# Substitutions in a minibinder against a DUF4292 domain-containing protein

The target was a DUF4292 domain-containing protein from *Stenotrophomonas*.

Target sequence: MTLCATACTADRGDRIGFDGVQITPCPDQQALERQLAGVTARLRVAFPEAYAGRRVSCDPLQVVVLLKGDTRYRTRTMQWPRGDITVSFVSGSLYSSKDLGTILGARTLDRWFPDPDGMSVDAVNGQLEVGAAGDAKFSRYQAAAREAEKALGVPIVVKRKRGTIRL

Starting minibinder sequence: MYLLFVKWEGQIYELEAKDLDELNELIRQLAEAPKEELEEFFSQVPPTEDVSQEEFDMQFAIGGISASNGVLMFAVKVDN

A model of the two together, with the target as the first chain:
Amino acid sequence: MTLCATACTADRGDRIGFDGVQITPCPDQQALERQLAGVTARLRVAFPEAYAGRRVSCDPLQVVVLLKGDTRYRTRTMQWPRGDITVSFVSGSLYSSKDLGTILGARTLDRWFPDPDGMSVDAVNGQLEVGAAGDAKFSRYQAAAREAEKALGVPIVVKRKRGTIRL
Amino acid sequence: MYLLFVKWEGQIYELEAKDLDELNELIRQLAEAPKEELEEFFSQVPPTEDVSQEEFDMQFAIGGISASNGVLMFAVKVDN
Repeated sequence: MTLCATACTADRGDRIGFDGVQITPCPDQQALERQLAGVTARLRVAFPEAYAGRRVSCDPLQVVVLLKGDTRYRTRTMQWPRGDITVSFVSGSLYSSKDLGTILGARTLDRWFPDPDGMSVDAVNGQLEVGAAGDAKFSRYQAAAREAEKALGVPIVVKRKRGTIRL
Repeated sequence: MYLLFVKWEGQIYELEAKDLDELNELIRQLAEAPKEELEEFFSQVPPTEDVSQEEFDMQFAIGGISASNGVLMFAVKVDN
């Protein structure tokens, strides 16, 4: 792993429960994320080939919708009781949420990560995350991730996990 | 200024409103219009090419208005 801390730089507005990335929410961010939960669900269902995630930030209130491809969409303002929300679109994501989910669902990663301590999609960063509890597994999985990344063309990040809290 | 994008019977139209009051009134009129009035109105307005079907559907999914007469709408504020 040549860049061990890069995940921290892309986490504007995202919450990441297991990877230790610092989250600095604004006062309205949780409410905005709740307001947008339905939007996120609709986009993932209706546009599975294009939707690649979203970023939420405050001051100003804005939502950035990440898209695969090169289509340009208009920035708009949504009215919300707590203030107007700017919604903009950033194209050029390498992988849609569907692409990453397909890779996970096909169990394509099993040959490189036979006993992972969690696997997930990070749609904001366009990458797959693989958990590794313990130093030996973490080191082994970092090497495997480089090989799998070359084979799949998809960024893979290995996250160190604490020991099992429960079975 | 606002642009109101309207989808009706598969075609997308673009209307202008100078301010929020005009926008809300336009939305209300379109949402309450009977089919015959919509047919007459949109027969004399060309569909827009400024927004594709795909963009309309994306923008509408983020936040739009669905009226019982079949009209779908979303608006954008145009700066400057």

All structures and outcomes described here were computed rather than measured, and real binding may differ from these predictions.

## Val45→Leu

The substitution Val45→Leu, in a binder loop, was predicted to be harmless but brought no gain. The starting design had no reliable placement on the target, and in the variant the slightly larger leucine formed no lasting contact with it. The starting design remained the parent sequence, meaning the best design so far and the basis for the next variant.

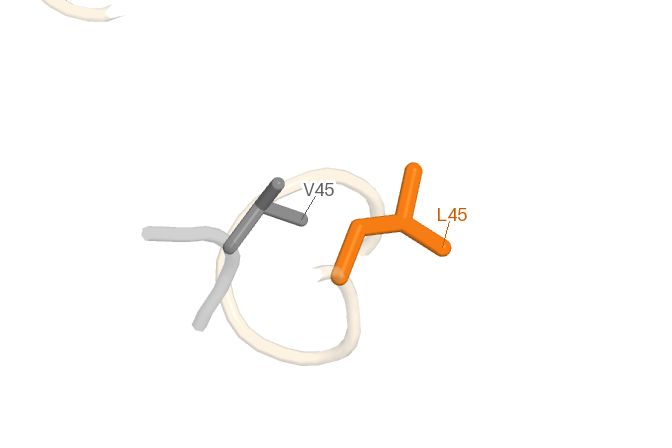
Binder Val45→Leu, with the old side chain in gray and the new one in orange; target residues, blue in the close-ups, were too distant to be drawn here. Only one of the repeated predictions is pictured each time, with dashes for its possible hydrogen bonds; a bond that most other predictions lack is treated as absent in the text.

## Met58→Val

Met58→Val, in helix 3 of the binder, underperformed in silico. A long, flexible side chain became a short, branched one that generally suits helices less well. Neither design could be placed on the target with confidence, so contacts could not explain the decline.

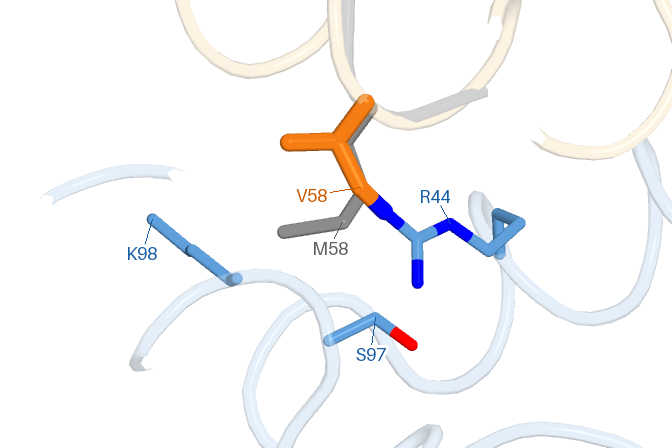
Binder Met58→Val, with the old binder overlaid on the new pose, near target Arg44, Ser97 and Lys98.

## Gln59→Glu

At the next binder position, Gln59→Glu was computed to be unfavorable. Glutamate kept roughly the shape of glutamine while adding a negative charge. The binding mode was uncertain both before and after, leaving no particular interaction to blame, and the substitution was dropped.

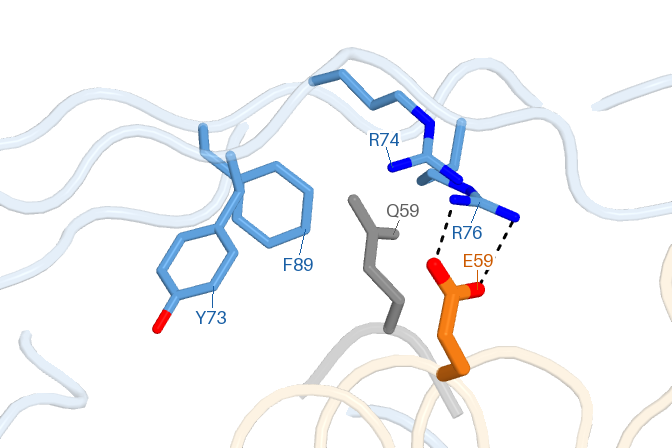
Binder Gln59→Glu beside target Tyr73, Arg74, Arg76 and Phe89.

## Phe5→Tyr

Phe5→Tyr, in the binder's first strand, outperformed the starting design in silico and became part of the parent sequence. The binder now adopted a defined position on the target, although Tyr5 itself made no consistent contact there.

The added hydroxyl group may have acted indirectly, perhaps through the binder's own fold, but the contacts did not reveal how. A residue did not have to touch the target to change the predicted complex.

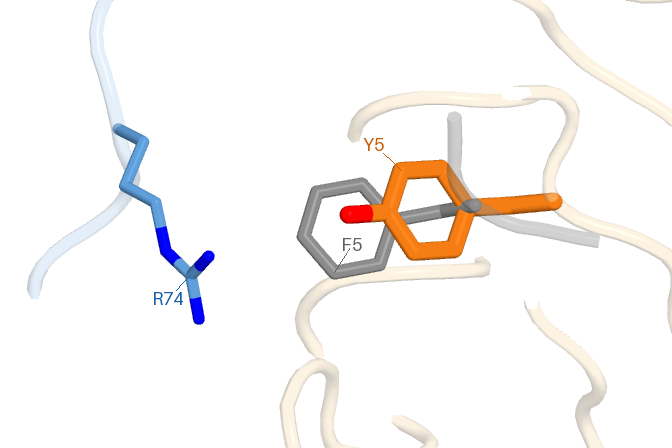
Binder Phe5→Tyr, shown with target Arg74.

## Met58→Ile

In the new parent sequence, Met58→Ile was predicted to be very harmful. Binder Met58 had nestled against target Phe47, Leu67, Tyr73 and Phe89, a largely hydrophobic cluster. With isoleucine, the binder lost its defined placement.

Isoleucine is also hydrophobic and similar in volume, which suggested that shape mattered. It branches close to the backbone, whereas methionine can reach farther and bend between aromatic rings.

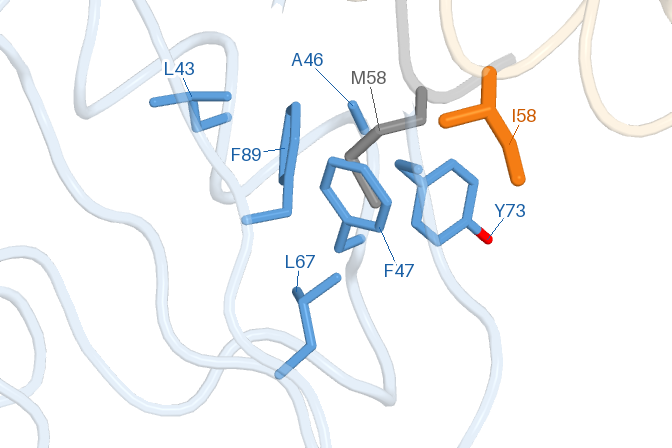
Binder Met58→Ile among target Leu43, Ala46, Phe47, Leu67, Tyr73 and Phe89.

## Phe60→Trp

The variant carrying Phe60→Trp in helix 3 underperformed in silico. Binder Phe60 had only grazed target Arg76, yet with tryptophan no dependable arrangement of the complex emerged. So slight a contact did little to explain the result; the larger ring may have been hard to accommodate within the binder itself.

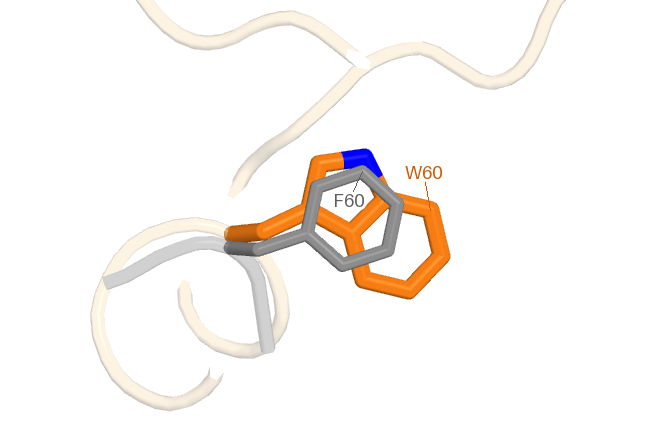
Binder Phe60→Trp, with no target residue near enough to be drawn.

## Glu55→Ile

Glu55→Ile, also in helix 3, was computed to be strongly unfavorable. Binder Glu55 had rested against target Tyr73 and Arg74 and formed a hydrogen bond to the backbone of Arg74. The variant had no settled binding mode.

An isoleucine side chain can neither form that bond nor complement the positive charge of an arginine. This edge of the site therefore appeared to prefer a polar, acidic partner.

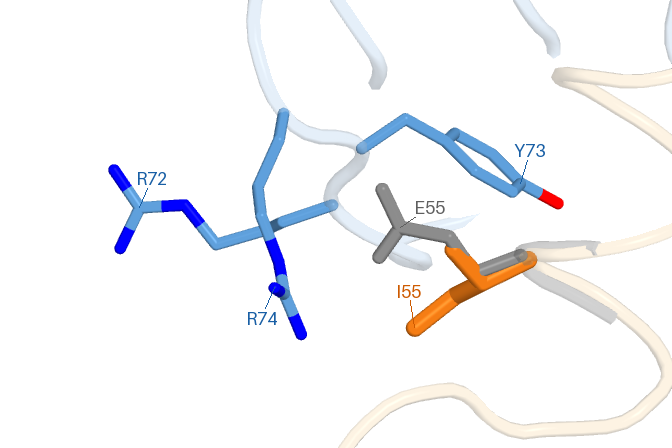
Binder Glu55→Ile, overlaid on the parent's pose, with target Arg72, Tyr73 and Arg74.

## Glu54→Leu

The neighboring substitution Glu54→Leu underperformed by a wide margin in silico. Binder Glu54 had made only glancing contact with target Tyr73, but replacing it left the binder's position unresolved.

The loss was larger than that contact could explain. One possibility was that the negative charge helped near the target's arginines, and another was that leucine was poorly suited to a position likely to face water.

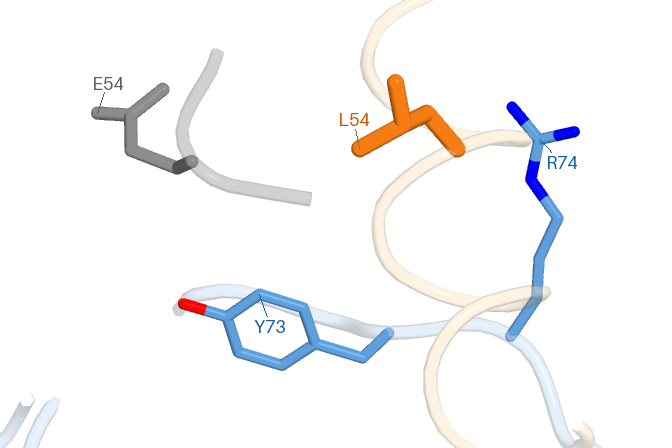
Binder Glu54→Leu, superimposed on the parent's pose, near target Tyr73 and Arg74.

## Gln59→Glu with Tyr5 present

Gln59→Glu, repeated in the parent sequence containing Tyr5, was predicted to be very harmful. The side chain of binder Gln59 had hydrogen-bonded to the backbone of target Arg74. The residue had also lain against target Arg76 and bonded to it through its own backbone. With glutamate, the complex was no longer predicted reliably.

Nearby arginines were not enough to make an acid welcome. Glutamate cannot ordinarily donate a hydrogen bond as glutamine does, and its charge may have been costly to remove from water at this position.

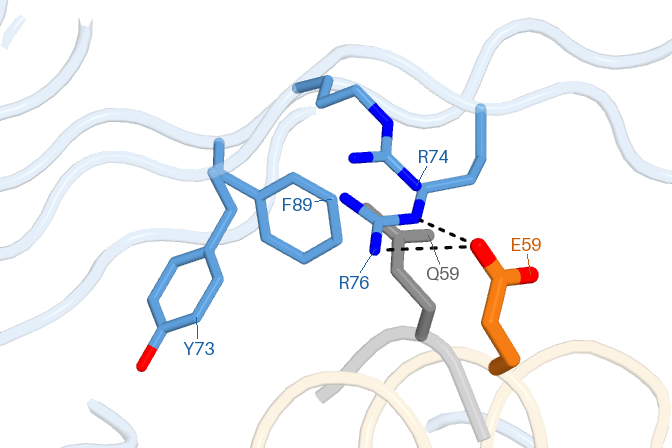
Binder Gln59→Glu in the Tyr5 background, with target Tyr73, Arg74, Arg76 and Phe89.

## Met58→Gly

Met58→Gly was computed to be highly unfavorable. It removed the entire binder side chain that had met target Phe47, Leu67, Tyr73 and Phe89, and no convincing placement remained. Glycine probably left that hydrophobic cluster uncovered, and its backbone flexibility may also have weakened helix 3.

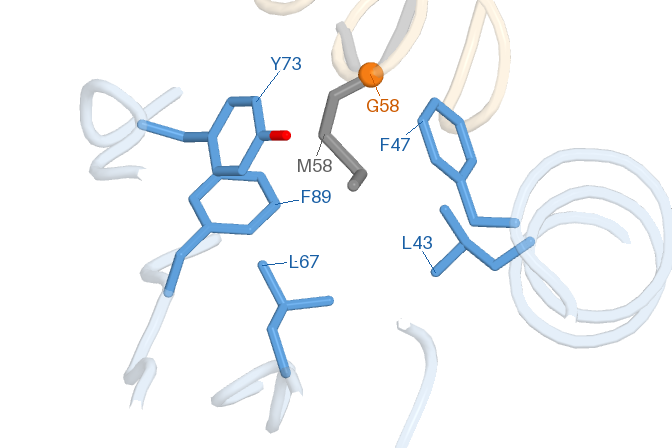
Binder Met58→Gly, laid over the parent's pose, with target Leu43, Phe47, Leu67, Tyr73 and Phe89.

## Met58→Phe

With Met58→Phe, the binder greatly underperformed the parent sequence in silico. An aromatic ring was a chemically plausible partner for target Phe47, Tyr73 and Phe89, which methionine had touched, yet the variant found no clear position on the target. The broad, rigid ring may have been unable to fit a space that accepted a slender chain.

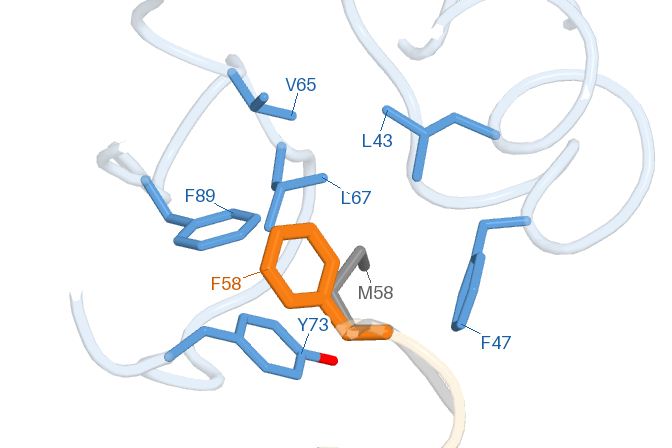
Binder Met58→Phe, overlaid on the parent's pose, among target Leu43, Phe47, Val65, Leu67, Tyr73 and Phe89.

## Met58→Val with Tyr5 present

Met58→Val, this time alongside Tyr5, was predicted to be severely harmful. Methionine's packing in the target's hydrophobic cluster gave way to an uncertain binding mode. Valine shares isoleucine's early branching and has even less reach.

Taken together, the isoleucine, glycine, phenylalanine and valine variants suggested that binder position 58 needed length and flexibility as well as hydrophobicity. Met58 stayed in the parent sequence.

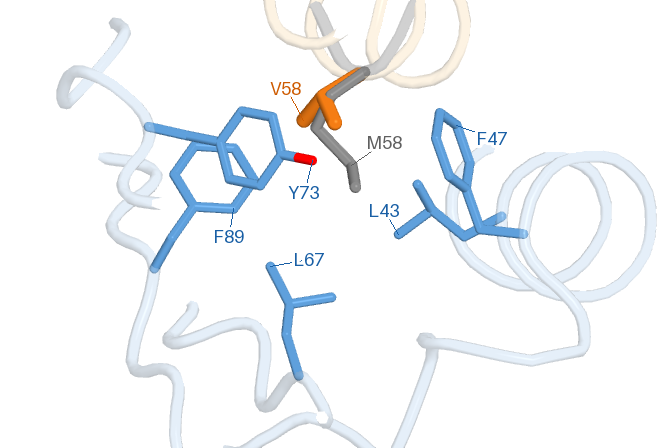
Binder Met58→Val, superimposed on the parent's pose, with target Leu43, Phe47, Leu67, Tyr73 and Phe89.

## Asp50→Tyr

Asp50→Tyr, in a binder loop, was computed to be neutral. Asp50 had formed a salt bridge with target Arg74 and a hydrogen bond to it through the binder's backbone. Tyrosine preserved the backbone bond and packed against the arginine in place of the salt bridge.

Aromatic rings often pair well with arginine, so the new packing may have offset the lost charge attraction. With no net gain, the substitution was not carried forward.

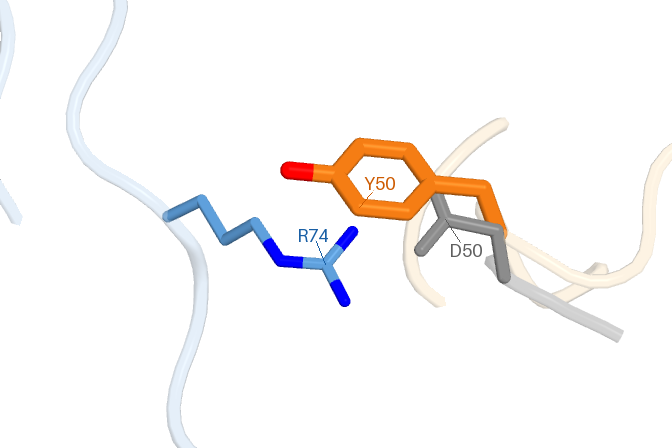
Binder Asp50→Tyr next to target Arg74.

## Asp57→Val

Back in helix 3, Asp57→Val was predicted to be harmful. Binder Asp57 had leaned against target Phe47, whereas the valine variant could not be positioned with confidence.

A nonpolar side chain might have seemed the better match for phenylalanine, so this contact did not explain the outcome. The loss of negative charge or valine's branched shape may have mattered more.

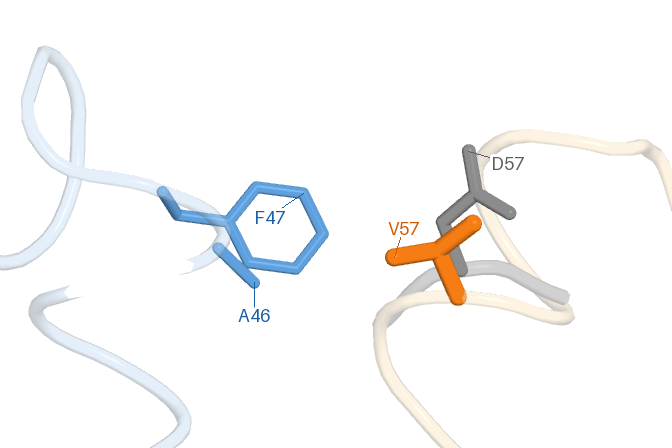
Binder Asp57→Val near target Ala46 and Phe47.

## Phe74→Val

Phe74→Val, in the binder's fourth strand, was predicted to be harmless, though no better than the parent sequence. Binder Phe74 had packed against target Arg76, which the smaller valine only brushed. The contact between binder Asp57 and target Phe47 also disappeared.

Neither packing interaction therefore seemed essential, which further suggested that Asp57→Val had suffered for some reason other than losing Phe47. Binder Phe74 was retained.

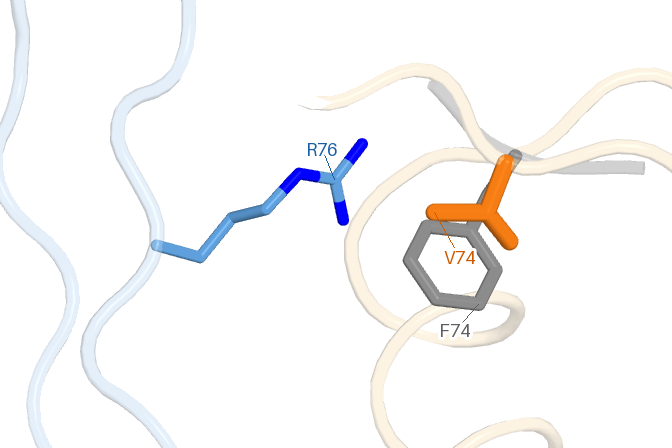
Binder Phe74→Val beside target Arg76.

## Ala61→Gln

Ala61→Gln, in helix 3, was computed to be strongly unfavorable. Binder Ala61 had sat against target Phe47 while its backbone hydrogen-bonded to target Arg42. Glutamine left the binder without a trustworthy placement.

Alanine's small methyl group probably let the helix approach the target closely. A longer, polar side chain may have crowded that meeting point.

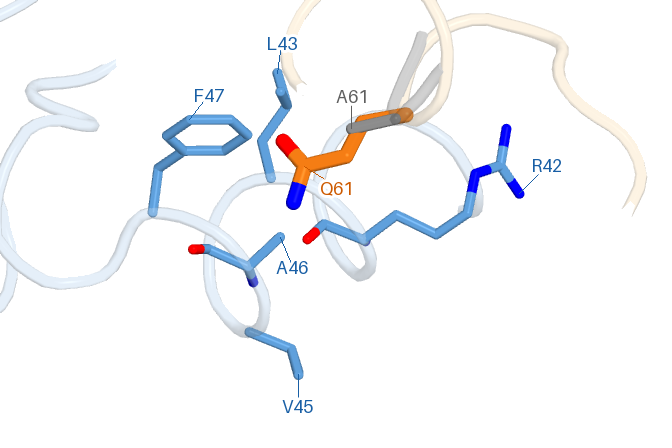
Binder Ala61→Gln, laid over the parent's pose, with target Arg42, Leu43, Val45, Ala46 and Phe47.

## Gln59→Leu

Gln59→Leu outperformed the parent sequence by a wide margin in silico and was carried forward. Binder Gln59's hydrogen bonds to target Arg74 and Arg76 were lost. Leucine still packed against Arg76 and now also reached target Met78, Val87 and Phe89.

The binder shifted on the target as well. Binder Leu20 and Leu23 came against target Gln79, and binder Glu55 gained a salt bridge with target Arg76 while giving up its bond to the Arg74 backbone. Binder Ile62 lost its backbone hydrogen bond to target Arg42 and its packing against Arg76.

Covering the hydrophobic surface of the target's strands, together with this rearrangement, apparently outweighed the lost hydrogen bonds. That reading also fitted the glutamate variants: beside a nonpolar patch, a charged residue fared worse than a neutral amide, and a hydrocarbon side chain fared better.

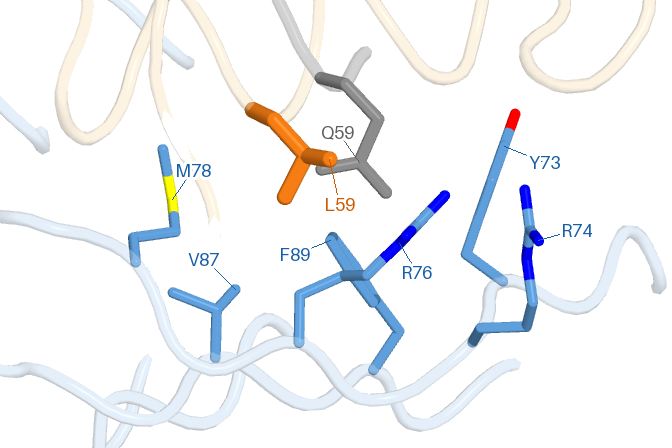
Binder Gln59→Leu among target Tyr73, Arg74, Arg76, Met78, Val87 and Phe89.

## Ile27→Lys

Ile27→Lys, in the binder's first helix, was predicted to be helpful and joined Tyr5 and Leu59 in the parent sequence. Ile27 had made no persistent contact with the target, whereas lysine formed a hydrogen bond to target Gln79. Elsewhere, binder Tyr2 gained packing against Gln79, and binder Glu54 gained a hydrogen bond to target Tyr73.

Lysine's long chain and terminal amino group probably supplied reach and a hydrogen-bond donor, both of which isoleucine lacked. The accompanying contacts may have contributed to the gain.

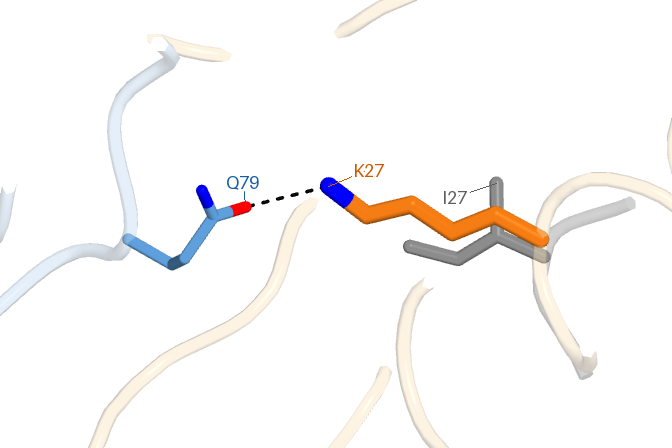
Binder Ile27→Lys with target Gln79.

## The design combining Phe5→Tyr, Ile27→Lys and Gln59→Leu

The best design overall carried these three substitutions and far outperformed the starting design in silico, with a confidently predicted interface.

Final sequence: MYLLYVKWEGQIYELEAKDLDELNELKRQLAEAPKEELEEFFSQVPPTEDVSQEEFDMLFAIGGISASNGVLMFAVKVDN

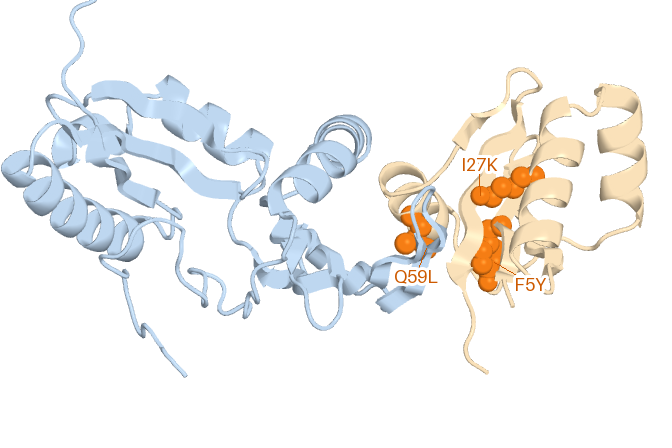
The whole final complex, with the target in pale blue, the binder in pale orange and the side chains that differ from the start as orange spheres.

## What the predictions favored against this target

The predictions favored a closely fitted hydrophobic face on binder helix 3. Flexible Met58 met target Phe47, Leu67, Tyr73 and Phe89, while nonpolar Leu59 lay against target Arg76, Met78 and Phe89. Binder Ile62, never substituted, covered target Val39, Leu43, Met78, Val87 and Phe89. Small alanine was preferred to glutamine at position 61, and in the final complex the backbones of both Ala61 and Ile62 bonded to target Arg42.

Around this core, the predictions favored polar partners. Binder Glu55 paired with target Arg74 and Arg76, binder Glu54 bonded to target Tyr73, and the long donor side chain of binder Lys27 reached target Gln79. The binder's fourth strand added backbone pairing, from Ala75 to target Gln79 and from Lys77 to target Thr77, with Lys77 also forming a salt bridge to target Asp84; neither position was varied. Binder Asp50 tolerated tyrosine and Phe74 tolerated valine, while Tyr5 helped without a steady target contact.

The changes to avoid, according to the predictions, were a shortened, branched or aromatic replacement for binder Met58, a negative charge at position 59, added bulk at positions 60 and 61, and hydrophobic replacements for the acids at positions 54, 55 and 57.